Designing a minibinder against a FeeM catalytic core domain

How can a small protein grip a surface that mixes greasy side chains with charged ones? It has to shield the former from water without leaving the latter buried and unpaired. That is the problem at this site on an N-acyl amino acid synthase FeeM catalytic core domain-containing protein from Planctomycetota.

Target sequence: MDTVRRETHSTCRPRVGHEGPTINSTNRYRIKVKAMLEQSQRRYEFKTADSACERAEVNQLLYRTFVLEIPRYDDPGTDSLVDKFDHCNIYFVAIHDGCVCGTMAVHDGPIFSAASAIANPSVLAQLSRPLLEARIFAVDSNHRSGVVFAGLACSVHQYAISNGYAHILISGLERRQDMYERMGFRSLGPPVVRGNDRFVPMSLDLATVPTQVKKDLKRWSTIL

Starting binder, 64 residues: MSEEPLTDAEWRELHAIDAASFYGQAPPEERERISAIENPNEQARSGLEAVRRLRRQRARDRAR

Structure prediction before any mutation:
Amino acid sequence: MDTVRRETHSTCRPRVGHEGPTINSTNRYRIKVKAMLEQSQRRYEFKTADSACERAEVNQLLYRTFVLEIPRYDDPGTDSLVDKFDHCNIYFVAIHDGCVCGTMAVHDGPIFSAASAIANPSVLAQLSRPLLEARIFAVDSNHRSGVVFAGLACSVHQYAISNGYAHILISGLERRQDMYERMGFRSLGPPVVRGNDRFVPMSLDLATVPTQVKKDLKRWSTIL
Amino acid sequence: MSEEPLTDAEWRELHAIDAASFYGQAPPEERERISAIENPNEQARSGLEAVRRLRRQRARDRAR
């Protein structure tokens, strides 16, 4: 069954065919990230969800996304979905016209959602600490040009670097694996099936982020 | 002792679907301390101990 993806709402970067297996991925990632960050700064405010109102808007966005649009969770009987890591999460948000329109949550263990997909637990034990897991990326349907993802990803990367994290851990959609690999993520094991989707546990070694990308990320955080 | 890896059974227990919910009920200062542990096996074991304690507390509260 091929659901023709008309809406690329979870896609934040254009994807064209691969040029080859060589080193060009890093240069293209850096160029695209820079352009998207400039667009993001013009349209959106990026911050953490600090107020009860902002946290409620996050939970409402998660409900619209993961209960209604892409039903991965049972309907809780409210207009709000609370993440299983809510007490541990920092929510990075994108704000448009005073409203939350996008989010990405991070937490630092010891329980990692991606770990349940890793067949060999020692793979996680071998990663340098501390680890930061990024999850539950959601963007309102009206804001899916890709610039919100770029801004949230930048916020998460800068947070991780500023706080001395060694790795970022994700459970990435298999159909987006090439994008994550261009960002520097590497697979930690084979994909797992969740409903109609396949997810790959992946990690980014933050020591491999190029120095110029780290400088660009630092400038991003000072503007925020 | 605390530096030893979790067994496969302990690893699955720590990553059981409801474990994150129990862990989230731990006091924030305990979660902050556990997140700061640098040794990965010690961190995982401390997390498992917290989950187990909170499961026992829930079981005791329900028995009332």

All structures and binding outcomes here are computed predictions, untested by experiment. Each mutant is made from the baseline, the best design so far, and compared with it. Edits are always to the binder.

1. Problem: Is the Tyr23Leu mutant predicted to lose affinity? Solution: Yes, predicted affinity falls. Tyr23, in binder helix 2, rests against target Pro110 and Ile111, whereas the mutant has no reliable placement. Leucine may lack the reach and broad face of the ring.

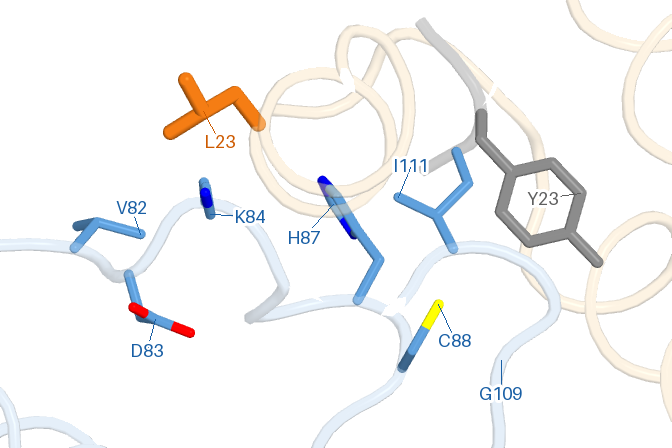
Tyr23Leu overlaid on the baseline pose near target Lys84, His87 and Ile111, with the old side chain gray, the new one orange and target residues blue. Throughout, dashed lines are the polar contacts of just the one model drawn; some don't hold up in repeat predictions, and the text doesn't count them.

2. Problem: Does Gly47Ser damage the interface? Solution: No, predicted binding holds about level. Like glycine, serine in helix 4 only grazes target Pro110. Elsewhere, binder His15 gains contact with target Ser116, while binder Ile34 leaves Pro110. The edit is not carried forward.

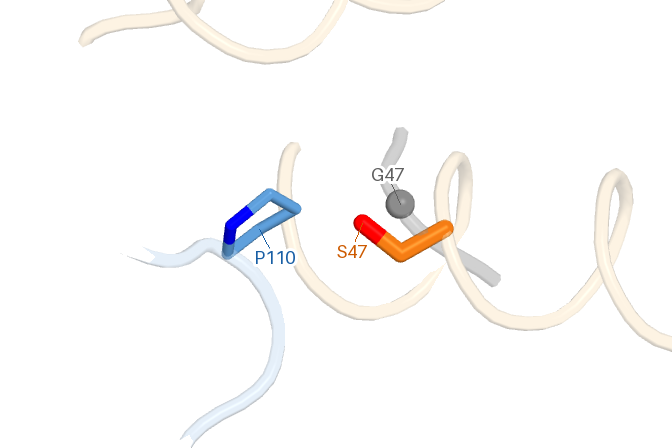
Gly47Ser beside target Pro110.

3. Problem: Is Ala20Phe + Ile34Leu + Pro40Ile harmful or helpful? Solution: Harmful, by prediction. In the baseline, Ala20 meets target Lys84 and Phe85, Ile34 meets target Pro110, and Pro40 meets target Arg129. The mutant cannot be placed with confidence. Phenylalanine may crowd its neighbors, but no single edit can be blamed.

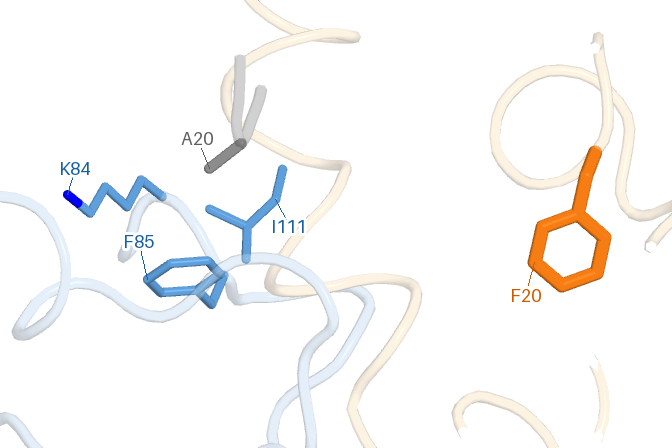
Ala20Phe overlaid on the baseline pose, with target Lys84, Phe85 and Ile111.

4. Problem: With Asn41Leu, does the modelled binder become less sticky? Solution: Yes, it is predicted to be less sticky. Asn41 in helix 4 only brushes target Ala125, and with leucine the binding arrangement is uncertain. So faint a contact does not explain the loss.

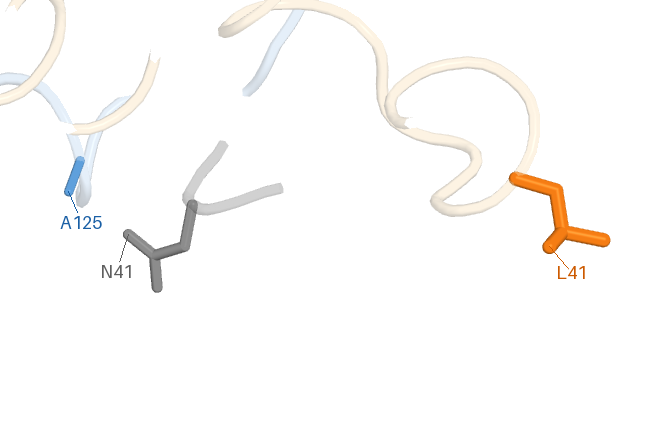
Asn41Leu overlaid on the baseline pose, with target Ala125.

5. Problem: Does Leu14Lys + Gly24Tyr + Ile34Phe do anything to binding? Solution: Yes, it weakens predicted binding. Leu14 and Ile34 lie against target Ile111 and Pro110 respectively, and Gly24 skims target His87. No convincing complex forms after the edits. Charge beside Ile111 could be costly, as could either new ring.

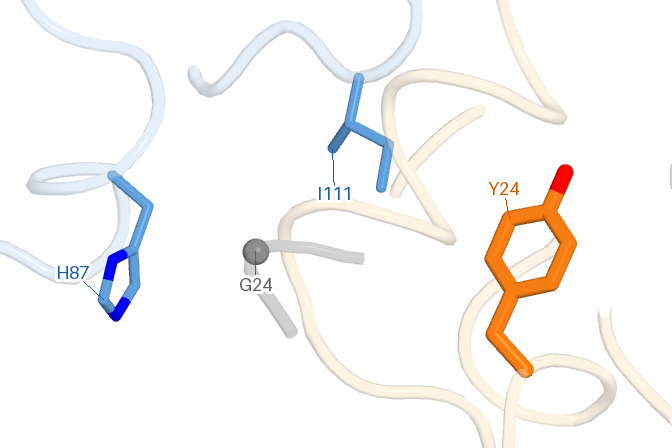
Gly24Tyr overlaid on the baseline pose, with target His87 and Ile111.

6. Problem: Does His15Leu + Tyr23Leu + Gly24Arg gain or lose predicted affinity? Solution: It loses predicted affinity. His15, in helix 1, normally touches target Ile111 and Ala115, but the mutant's contacts are unresolved. Tyr23Leu is unfavorable alone, so we learn little about its companions.

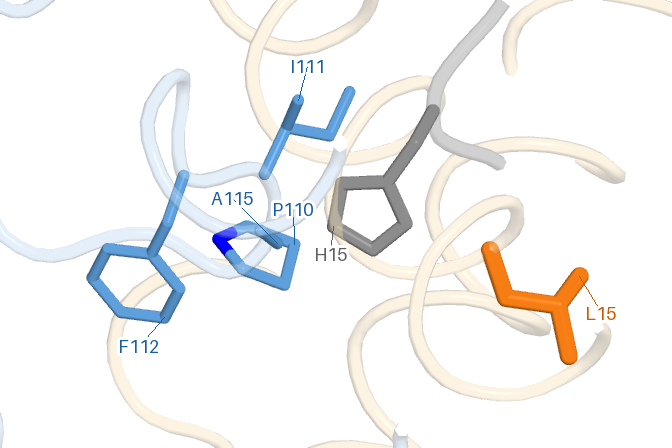
His15Leu overlaid on the baseline pose, with target Pro110, Ile111, Phe112 and Ala115.

7. Problem: Is the Pro40Lys mutant expected to lose affinity? Solution: Yes, computed affinity drops. Pro40 opens helix 4 and leans on target Arg129, while the lysine version finds no dependable fit. Two positive charges may repel, or the helix may miss proline's rigidity.

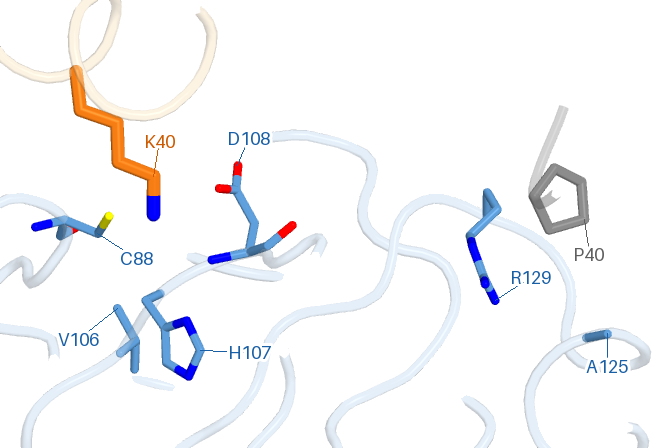
Pro40Lys overlaid on the baseline pose, with target Asp108, Ala125 and Arg129.

8. Problem: Would Leu14Tyr + Ser35Asn + Gln43Ser damage the interface? Solution: Yes, binding is predicted to suffer. Leu14 touches target Ile111, Ser35 in helix 3 hydrogen-bonds to target Asp108, and Gln43 lies along target Pro110. The mutant's position is unclear. Altered side-chain lengths could spoil any of these contacts.

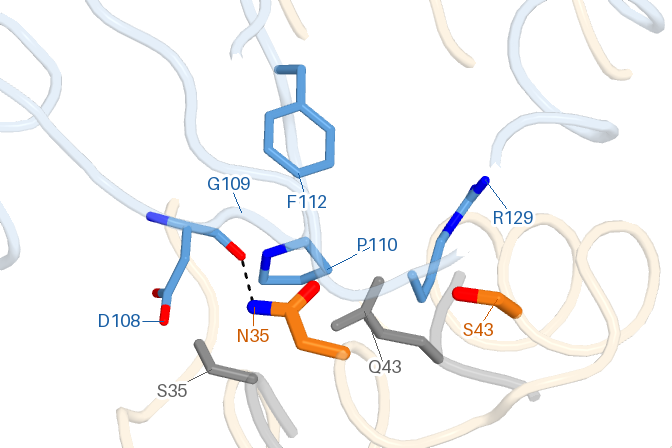
Ser35Asn + Gln43Ser, with target Asp108, Pro110 and Arg129.

9. Problem: Is His15Tyr helpful or harmful to the complex? Solution: Harmful, in the model. Histidine fits against target Ile111 and Ala115, but tyrosine yields no trustworthy arrangement, perhaps because it needs more room. The starting design remains the baseline.

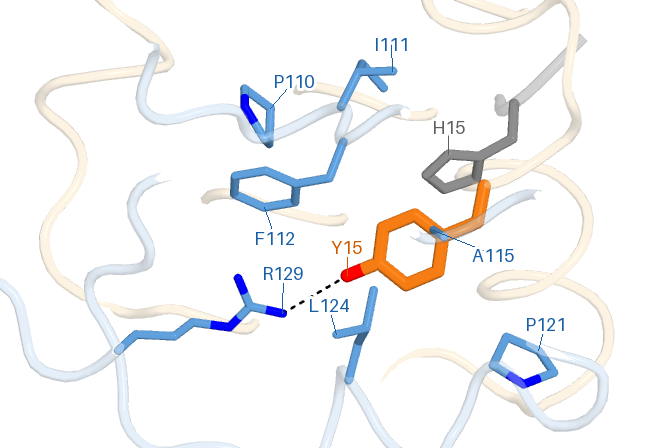
His15Tyr, with target Ile111, Phe112 and Ala115.

10. Problem: With Ile17Asp + Asn39Asp + Gly47Thr, does the modelled binder become less sticky? Solution: No, it is predicted to be far stickier. Loop residue Ile17 has no lasting partner, whereas Asp17 forms a salt bridge with target Lys84. Thr47 settles against target Pro110 and Ile111, where glycine hardly reaches Pro110. Loop position 39 makes no steady contact either way. Binder His15 gains a hydrogen bond to the backbone of target Phe112, and binder Ile34 leaves Pro110. Charge pairing and fuller packing plausibly both help, though their shares cannot be separated. All three edits enter the baseline.

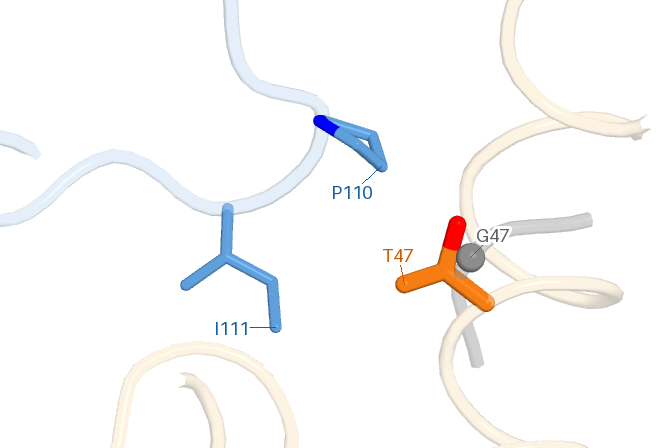
Gly47Thr, with target Pro110 and Ile111.

11. Problem: Does Trp11Met + Arg31His + Thr47Asn affect binding at all? Solution: Yes, it greatly weakens predicted binding. In the baseline, Trp11 in helix 1 spans target Ala115, Pro121 and Leu124, Arg31 lies against target His87, and Thr47 covers target Pro110 and Ile111. The mutant has no settled orientation. Losing tryptophan's broad nonpolar face is one plausible cause, but the other edits may contribute.

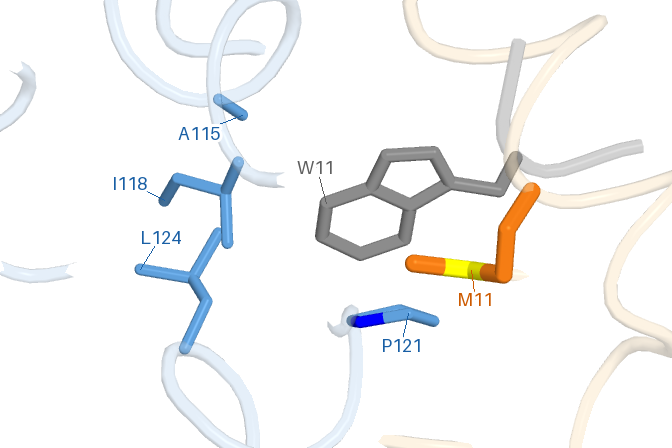
Trp11Met, with target Ala115, Ile118, Pro121 and Leu124.

12. Problem: Does Ala20Leu gain or lose modelled affinity against the baseline? Solution: The prediction is a large loss. Alanine's methyl group, in helix 2, tucks against target Lys84 and Phe85, and leucine leaves the complex poorly defined. This suggests there is too little space for a longer, branched side chain.

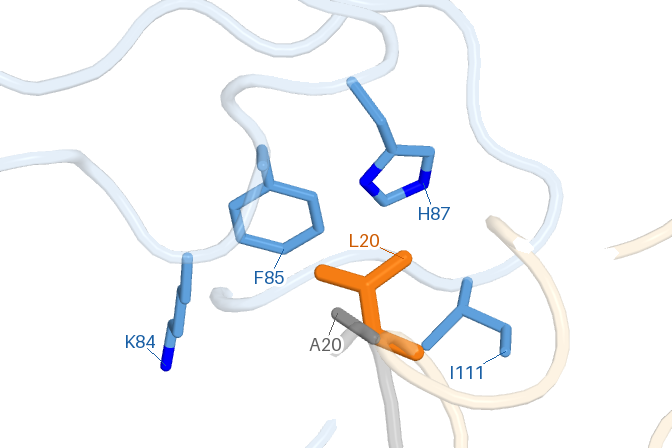
Ala20Leu, with target Lys84, Phe85, His87 and Ile111.

13. Problem: Is Ala19Leu + Tyr23Met + Arg31Tyr predicted to lose affinity? Solution: Yes, predicted affinity falls sharply. Ala19 just reaches target Ile111, Tyr23 covers target Pro110 and Ile111, and Arg31 meets target His87. Their replacements cannot be located reliably. Removing the ring at 23 may hurt, as with Tyr23Leu, but this mutant does not isolate it.

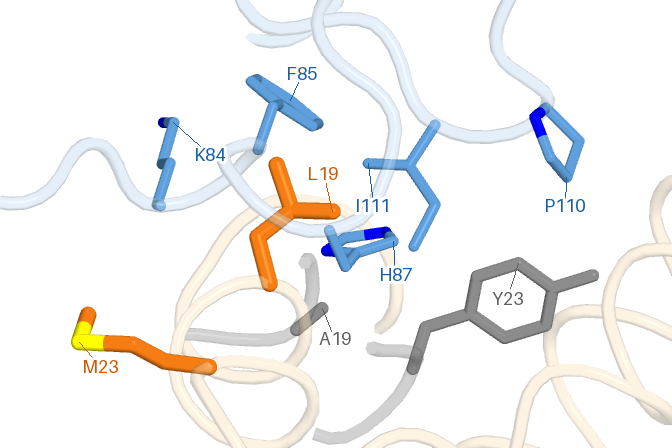
Ala19Leu + Tyr23Met overlaid on the baseline pose, with target His87, Pro110 and Ile111.

14. Problem: Can you tell whether His15Tyr + Tyr23Trp + Gly24Met damages the interface? Solution: It does, and predicted binding suffers badly. Baseline His15 touches target Ile111, Ala115 and Ser116 and hydrogen-bonds to the Phe112 backbone. Tyr23 rests on target Pro110 and Ile111, with Gly24 near target His87. All three side chains grow and no credible fit emerges, so crowding is a reasonable guess.

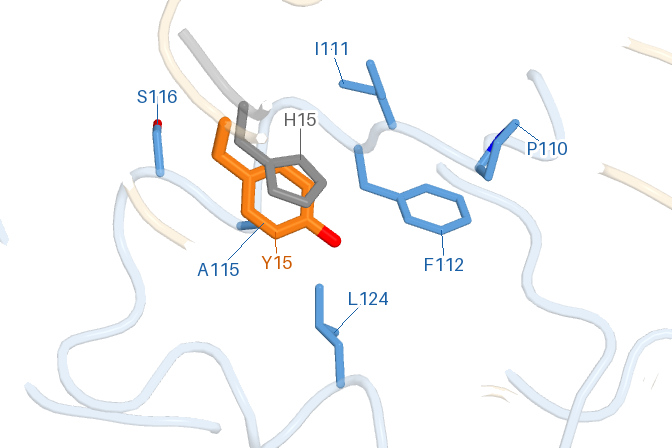
His15Tyr, with target Ile111, Phe112, Ala115 and Ser116.

15. Problem: Is Thr47Gln harmful or helpful? Solution: Very harmful, by prediction. Threonine sits on target Pro110 and Ile111, whereas glutamine leaves the binder's placement in doubt. A long side chain with a polar tip probably suits this close, nonpolar patch poorly.

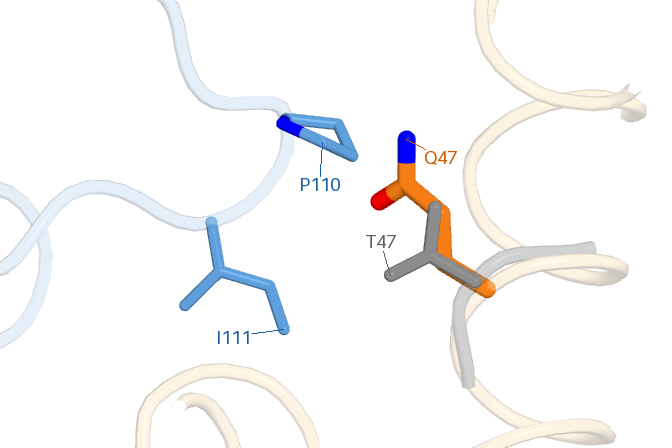
Thr47Gln, with target Pro110 and Ile111.

16. Problem: With Ala20Pro, does the modelled binder become less sticky? Solution: No, it is expected to be much stickier. Proline keeps alanine's contacts with target Lys84 and Phe85, while binder His15 loses its contact with target Ile111 and its hydrogen bond to Phe112. The contacts therefore do not explain the gain. Compact proline may fit where leucine cannot and stiffen the first turn of helix 2. The edit is kept.

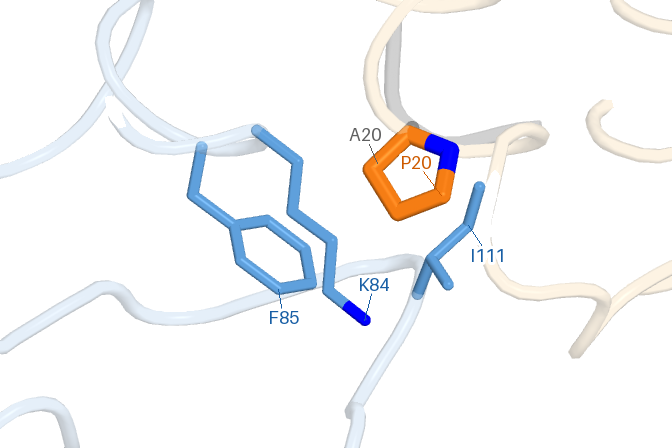
Ala20Pro, with target Lys84, Phe85 and Ile111.

The best design overall carries Ile17Asp + Ala20Pro + Asn39Asp + Gly47Thr. It is predicted to bind far better than the start, and its interface is modelled with confidence.

Final sequence: MSEEPLTDAEWRELHADDAPSFYGQAPPEERERISAIEDPNEQARSTLEAVRRLRRQRARDRAR

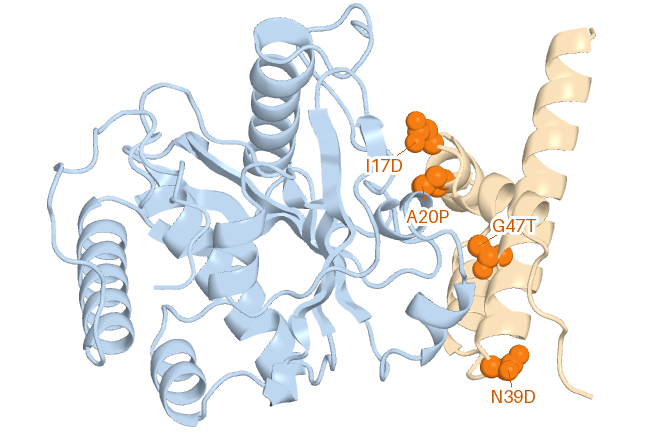
The whole final complex, with the target pale blue, the binder pale orange and side chains that differ from the start as orange spheres.

What, then, does this target want? The predictions favor covering target Pro110 and Ile111 with an aromatic Tyr23 and a compact Thr47, flanked by binder Leu14 and Gln43. They favor a small, rigid proline at binder position 20, against target Lys84 and Phe85. The best model also has an acid at 17, forming salt bridges with target Lys84 and Arg194, although that edit is never tested alone.

Around these, binder Trp11 lies on target Ala115 and Pro121 and hydrogen-bonds to the Ile118 backbone. Binder His15 meets target Ala115 and Ser116, binder Arg31 meets target His87, and binder Gln43 hydrogen-bonds to target Arg129.

The single edits argue against tyrosine at binder position 15, leucine at 20, 23 or 41, lysine at 40 and glutamine at 47. Overall, the predictions favor closely sized side chains and complementary charge over added bulk.